Side-chain changes in a minibinder against cytochrome c-551

The site on cytochrome c-551 poses a problem of chemical fit. It consists mostly of loops, in which small and nonpolar side chains lie among backbone groups, so a binder must cover greasy patches without stranding polar atoms. Here an 89-residue minibinder is mutated in successive trials, each compared with the best version so far, the working design. All structures and binding outcomes are computed rather than measured.

Target: MAHADVTQLLQNNACTACHQPAARTVGPSWQEIAQRYGDGSKSAEQLGSSIKSGSSGSWGAIPMPAQAQLSDADATSIAEWILTAPHQ

Starting binder: ESLVKKYGLTKSDAKFMERVHKLTGGKPLSMYKLAMKHPKLAKAYKDFEKEIKKEGLDVSEKQAKKAFIVIIGQALANLNGNFHFHFNQ

Predicted complex (target, then binder):
């Protein structure tokens, strides 16, 4: 079991307050994010960089603030997990 | 960045939220109750509620409050780069 424990990362960083597996709440679902970038337009590293820097306007009027506390490795692990979200 | 500019958030506001976090043990609903005593944060939450309604999102009041606290808390932590909020629950 060598992957980062993404469940722990999601909990430690309160990601599920805004993101659910399949239902849009305050933020896009993990499935919606995977569908947008599943065409290969972003790699896991690129999506992880977007997570760290935050976004506004990409998913509606409610911004995702920068997650500056995440390491590059942790952000990439979360992004990789999101891109495989159909297993959730 | 954009939340900080939109609501004129300062390091003083971040310090207020740090005290709120300490007093509540990082529980978002408890933090919400104290945050609403701060006029800037109360206004920001009112706008957040409007946005949820405008976008037709089916979000419970409890989840809206938690999400708001996580979002605004992260923006305040980013402003003051030498602390972070750990949210319980």
């Amino acid at each position: 079991m060598a992957h980062a424990d993404v469940t722990q990362l999601l909990q430690n960083n309160a990601c599920t307050a805004c993101h659910q597996p399949a239902a849009r709440t305050v933020g896009p679902s993990w499935q919606e994010i995977a569908q947008r970038y599943g065409d290969g337009s972003k790699s896991a590293e690129q999506l992880g960089s977007s997570i760290k820097s935050g976004s506004s306007g990409s998913w509606g009027a409610i911004p995702m603030p920068a997650q500056a506390q995440l390491s590059d490795a942790d952000a990439t692990s979360i992004a990789e997990w999101i891109l495989t979200a159909p297993h959730q | 960045e954009s939340l900080v500019k939109k609501y004129g958030l300062t390091k003083s506001d971040a310090k207020f939220m740090e005290r709120v976090h300490k007093l509540t043990g990082g529980k978002p609903l408890s933090m919400y109750k104290l945050a609403m005593k701060h006029p800037k944060l109360a206004k920001a939450y009112k706008d957040f509620e409007k946005e949820i309604k405008k976008e037709g999102l089916d979000v419970s009041e409890k989840q809206a409050k938690k999400a708001f606290i996580v979002i605004i808390g992260q923006a305040l932590a980013n402003l003051n780069g030498n602390f972070h909020f750990h949210f319980n629950q």

Mutated positions always belong to the binder, and target residues are identified as such.

Trial 1. The bottom line on L57→F with V70→E is poorer predicted binding. L57, in a loop, grazes target R24, T25 and V26, while V70, in helix 5, rests on target A14 and A17. The variant cannot be placed reliably. A charge against two alanines is a plausible cause, though the larger ring may contribute.

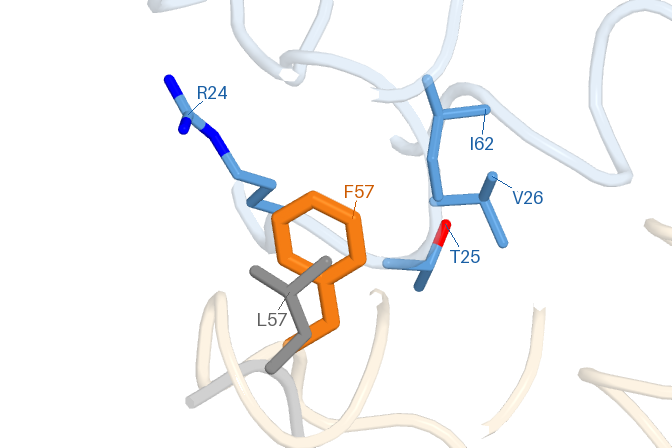
L57→F beside target R24, T25, V26 and I62, with the old side chain gray, the new one orange and target residues blue. Only one of the repeated predictions is pictured each time, with dashes for its possible hydrogen bonds; the text counts only contacts that most of the models share.

Trial 2. The consequence of L3→I, E51→T, I52→G and I71→F is essentially unchanged predicted binding. Beforehand, L3 meets target P63, E51 meets target A61 and I62, I52 brushes target I62, and I71 covers target C18 and P65. The variant's placement is uncertain, so the tie is weak evidence of tolerance.

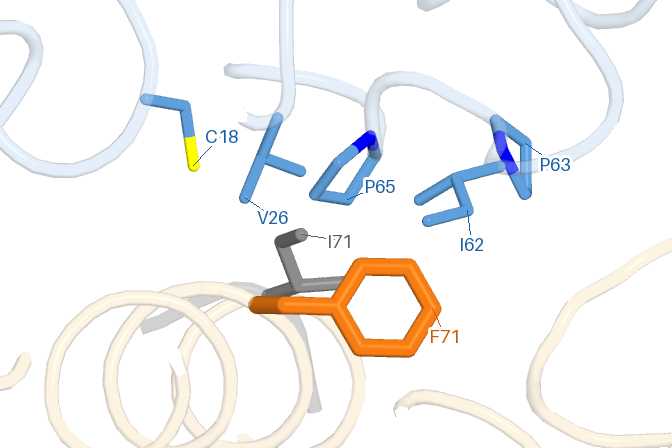
I71→F near target C18, I62, P63 and P65.

Trial 3. Together, S2→T, K46→R, E51→D and Q89→M strengthen the modelled interaction. Positions 2 and 46 make no lasting contact. In helix 4, the shorter D51 still lies against target A61 and I62, and the terminal M89 reaches target A14, which glutamine did not. That nonpolar contact may help, but no mutation can be credited alone. All four enter the working design.

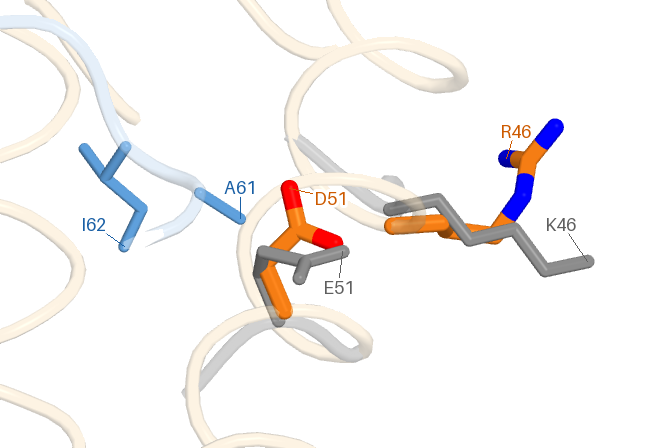
E51→D and K46→R, with target A61 and I62.

Trial 4. Modelled next are A67→V and H86→S, which appear to impair binding. A67, in helix 5, sits against target V26, whereas the loop residue H86 only skims target N12. No dependable arrangement emerges for the variant. Valine's branched side chain may crowd a space that suits a methyl group.

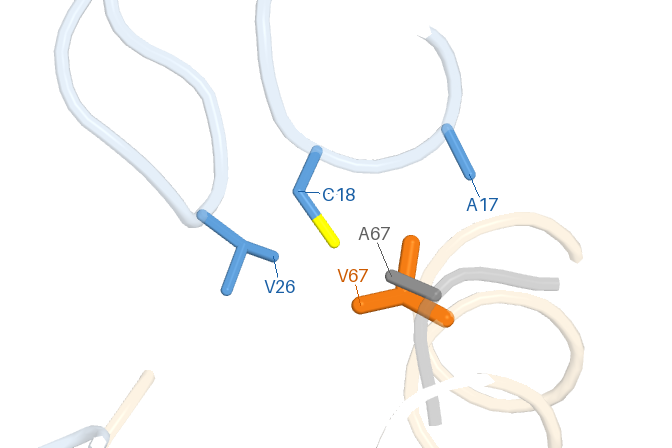
A67→V near target A17, C18 and V26.

Trial 5. According to the prediction, the variant with K6→R and E55→D binds better than the working design. In helix 1, K6 lay against target P63; R6 also reaches target A61 and hydrogen-bonds to its backbone, a role suited to the guanidinium group. D55 keeps glutamate's contacts with target G60 and A61, including a backbone hydrogen bond. Although I71 leaves target C18, both mutations are carried forward.

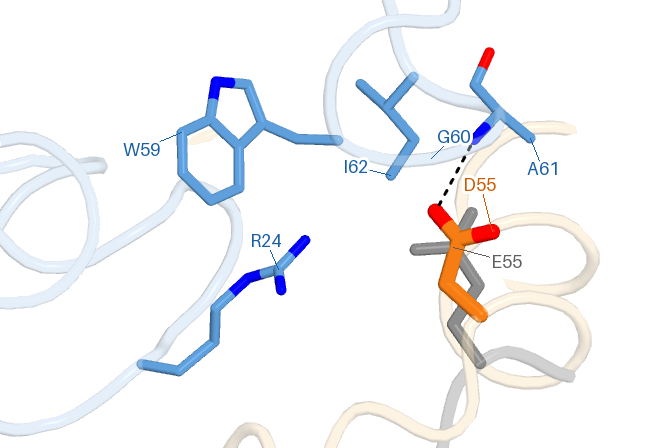
E55→D beside target G60, A61 and I62.

Trial 6. The short version for E1→V, F48→L, K54→Y and Q74→G is that much worse binding is expected. The backbone of E1 bonds to target S56, F48 covers target V26 and I62, and K54 grazes target A61. Q74 lies on target P65 and hydrogen-bonds to target Q69, which a glycine side chain cannot reproduce. The variant has no trustworthy placement, and the responsibility cannot be divided.

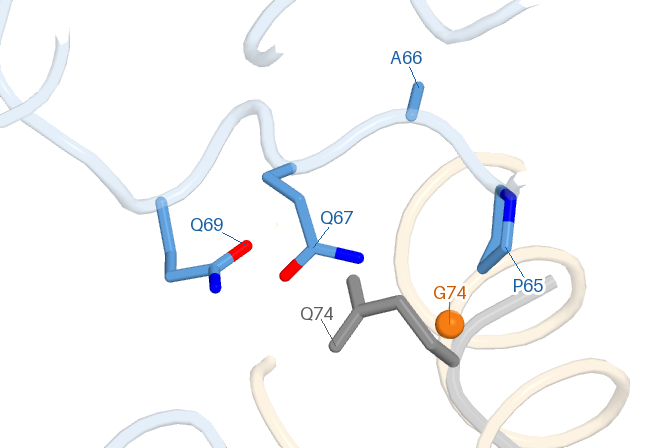
Q74→G near target P65, A66, Q67 and Q69.

Trial 7. For D51→E with D55→L, the bottom line is poorer predicted binding. E51 retains target I62 but loses target A61. L55, whose side chain cannot hydrogen-bond, only brushes that alanine, and the bond to its backbone disappears. R6 also stops packing there, and L57 leaves target V26. New contacts from I71 and Q74 apparently do not compensate.

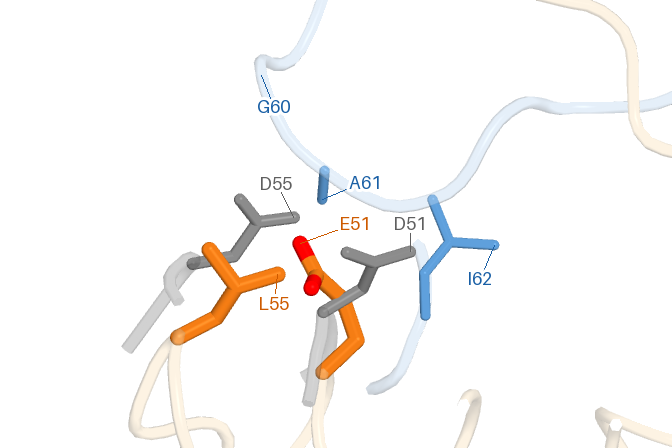
D55→L and D51→E beside target G60, A61 and I62.

Trial 8. The consequence of L3→W with A67→V is greatly weakened binding in the model. L3 lies across target P63 and P65, and A67 against target V26. Both replacements add bulk, and the complex is no longer predicted with confidence. A second setback involving V67 suggests crowding, although tryptophan could also be responsible.

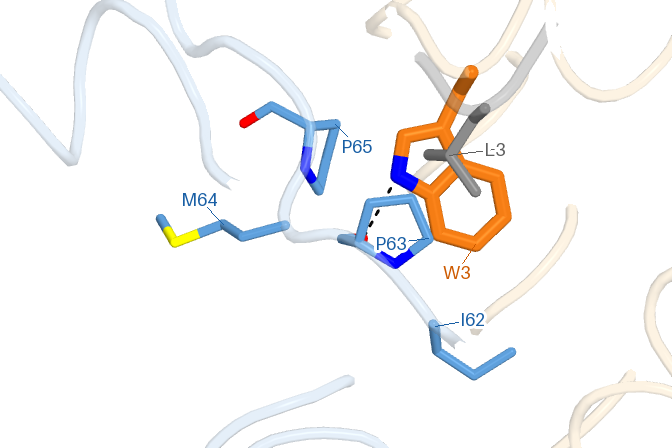
L3→W near target I62, P63, M64 and P65.

Trial 9. The pair E1→L and L57→A sharply weakens the predicted interaction. L1 loses the backbone hydrogen bond to target S56 and only skims target S56 and P63. L57 had covered target R24 and V26, whereas A57 meets just target T25. V59 also leaves target V26, while I52 gains target V26 and I62, and I71 regains target C18. Either the lost bond or the reduced nonpolar cover could explain the result.

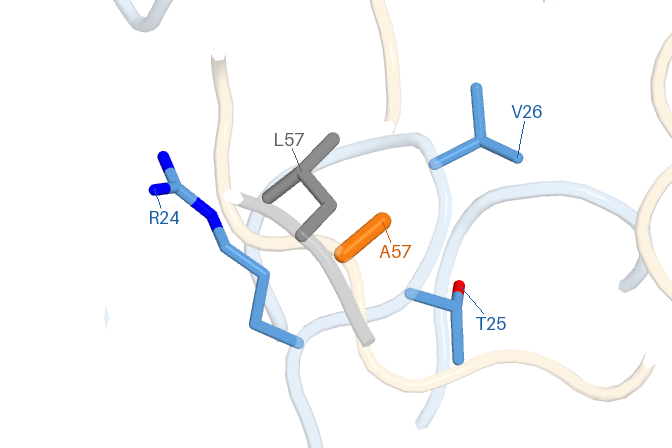
L57→A beside target R24, T25 and V26.

Trial 10. Here L3→P and F16→E are modelled, and they appear to enhance binding greatly. P3 meets the same target prolines as leucine, P63 and P65, and position 16, in helix 2, has no persistent contact in either form. I71 regains target C18 as V59 leaves target V26, but that exchange also occurred in trial 9. The contacts therefore do not explain the gain; proline may steady the start of helix 1. Both mutations join the working design.

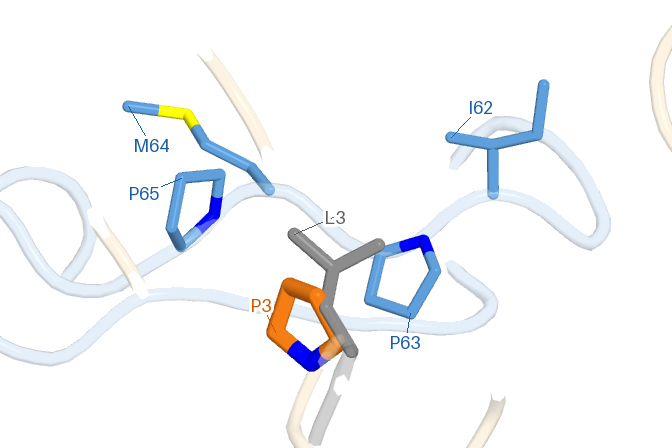
L3→P beside target I62, P63, M64 and P65.

Trial 11. The variant with D51→E and A67→Y is predicted to bind far worse than the working design. D51 rests on target A61 and I62, and A67 on target V26; with both enlarged, no convincing placement is found. Every larger residue tried at 67 accompanies a loss, consistent with limited room, though none is tested alone.

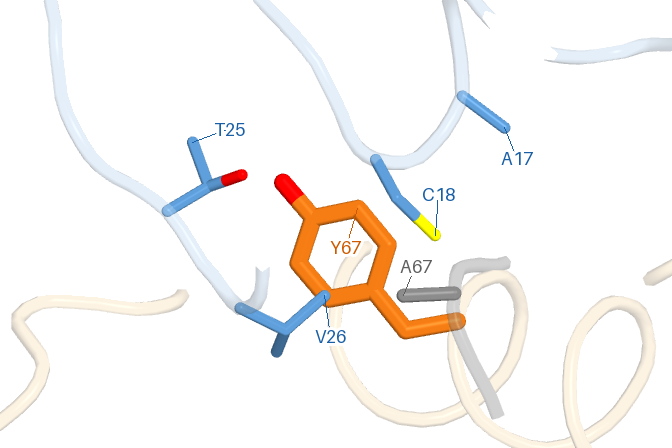
A67→Y near target A17, C18, T25 and V26.

Trial 12. In short, S12→K with V20→A likely leaves binding unchanged in the model. Both lie in helix 2 and make no sustained target contact before or after, which presumably explains why added charge and reduced bulk matter little. Neither is kept.

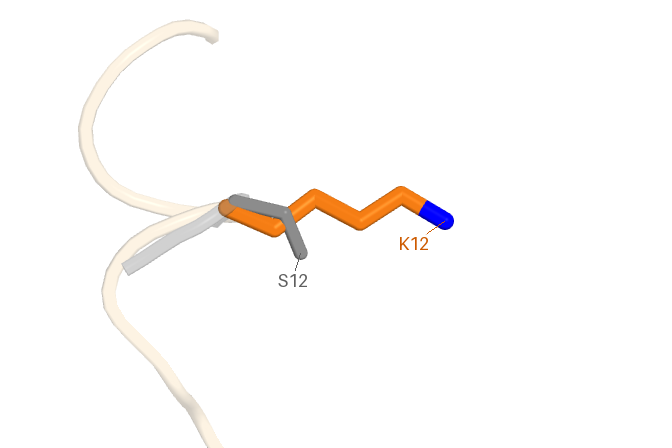
S12→K, with no target residue close enough to draw.

Trial 13. The bottom line on P3→L with R6→K is much poorer predicted binding. L3 still meets target P63 and P65. K6 keeps target P63 and the backbone bond to target A61, but no longer packs against that alanine. I71 leaves target C18 and V59 returns to target V26. Since E16 remains, the loss points to P3, R6 or both, and suggests that the hydrogen bond alone is insufficient.

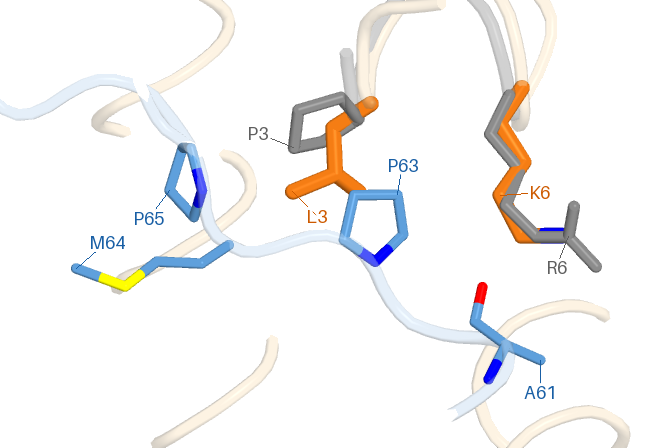
P3→L and R6→K beside target A61, P63, M64 and P65.

Trial 14. The consequence of V20→A with D58→I is preserved binding, by prediction. Neither position engages the target steadily, before or after. Although 58 lies between the contacting loop residues L57 and V59, a nonpolar side chain there finds no partner, and the working design stands.

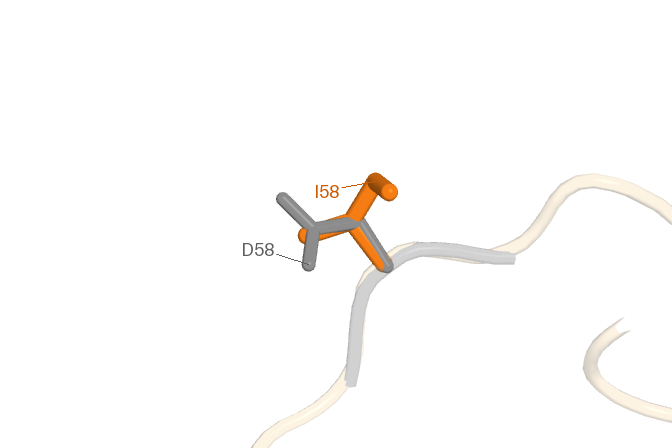
D58→I, with no target residue near enough to show.

Trial 15. Together, F48→W and V70→P greatly weaken the computed interaction. W48, in helix 4, still covers target V26 and I62, and P70 still meets target A14 and A17, so the contacts leave the loss unexplained. The larger indole may fit poorly, or proline, lacking a backbone NH, may disturb helix 5.

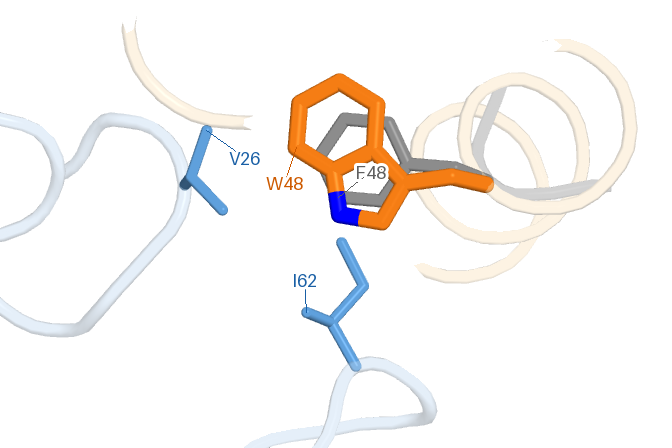
F48→W against target V26 and I62.

Trial 16. The mutations R6→Y and F87→L appear, in the model, to impair binding severely. Y6 gives up arginine's bond to target A61 and its packing on target A61 and P63, merely grazing target P65 and A66. In the terminal loop, L87 scarcely reaches target A14, which phenylalanine covered, and M89 leaves target A17. Two separate patches thus seem to loosen at once.

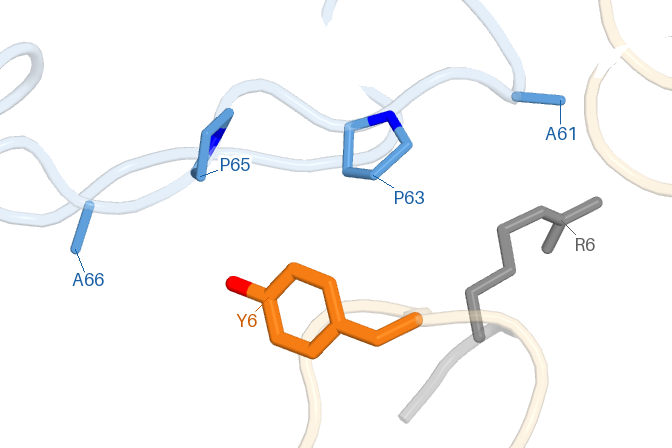
R6→Y near target A61, P63, P65 and A66.

The best design overall comes from trial 10 and carries S2→T, L3→P, K6→R, F16→E, K46→R, E51→D, E55→D and Q89→M. Its interface is modelled with confidence, and it is predicted to bind far better than the starting binder.

Final binder: ETPVKRYGLTKSDAKEMERVHKLTGGKPLSMYKLAMKHPKLAKAYRDFEKDIKKDGLDVSEKQAKKAFIVIIGQALANLNGNFHFHFNM

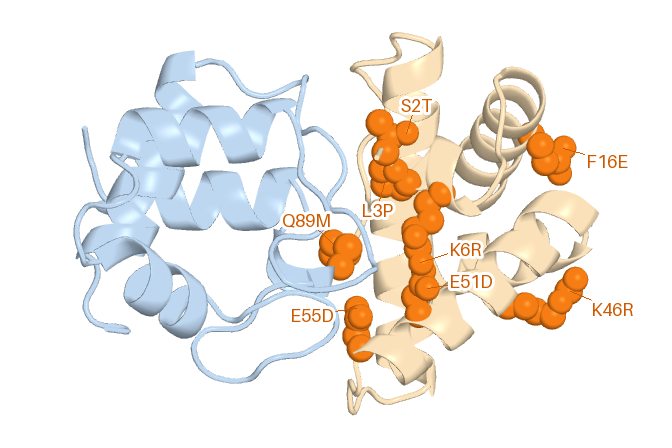
The final complex, with the target pale blue, the binder pale orange and side chains that differ from the start as orange spheres.

Because mutations came in groups, preferences at single positions remain inferences. Along the target loop from G60 to P65, the predictions favor a compact P3 against the prolines, R6 both packing on and bonding to target A61, and short acidic residues at 51 and 55, the latter also bonding to that backbone. Around target V26, they favor nonpolar cover of matched size: F48, L57 and a small A67. Target A14, A17 and C18 are met by the nonpolar V70, I71, F87 and M89, while Q74, N78 and the backbone of E1 supply hydrogen bonds to target Q69, A66 and S56, respectively. The predictions argue against enlarging 67, placing charge or proline at 70, trimming 57, 74 or 87, and giving up the polar groups that face the backbone of target A61.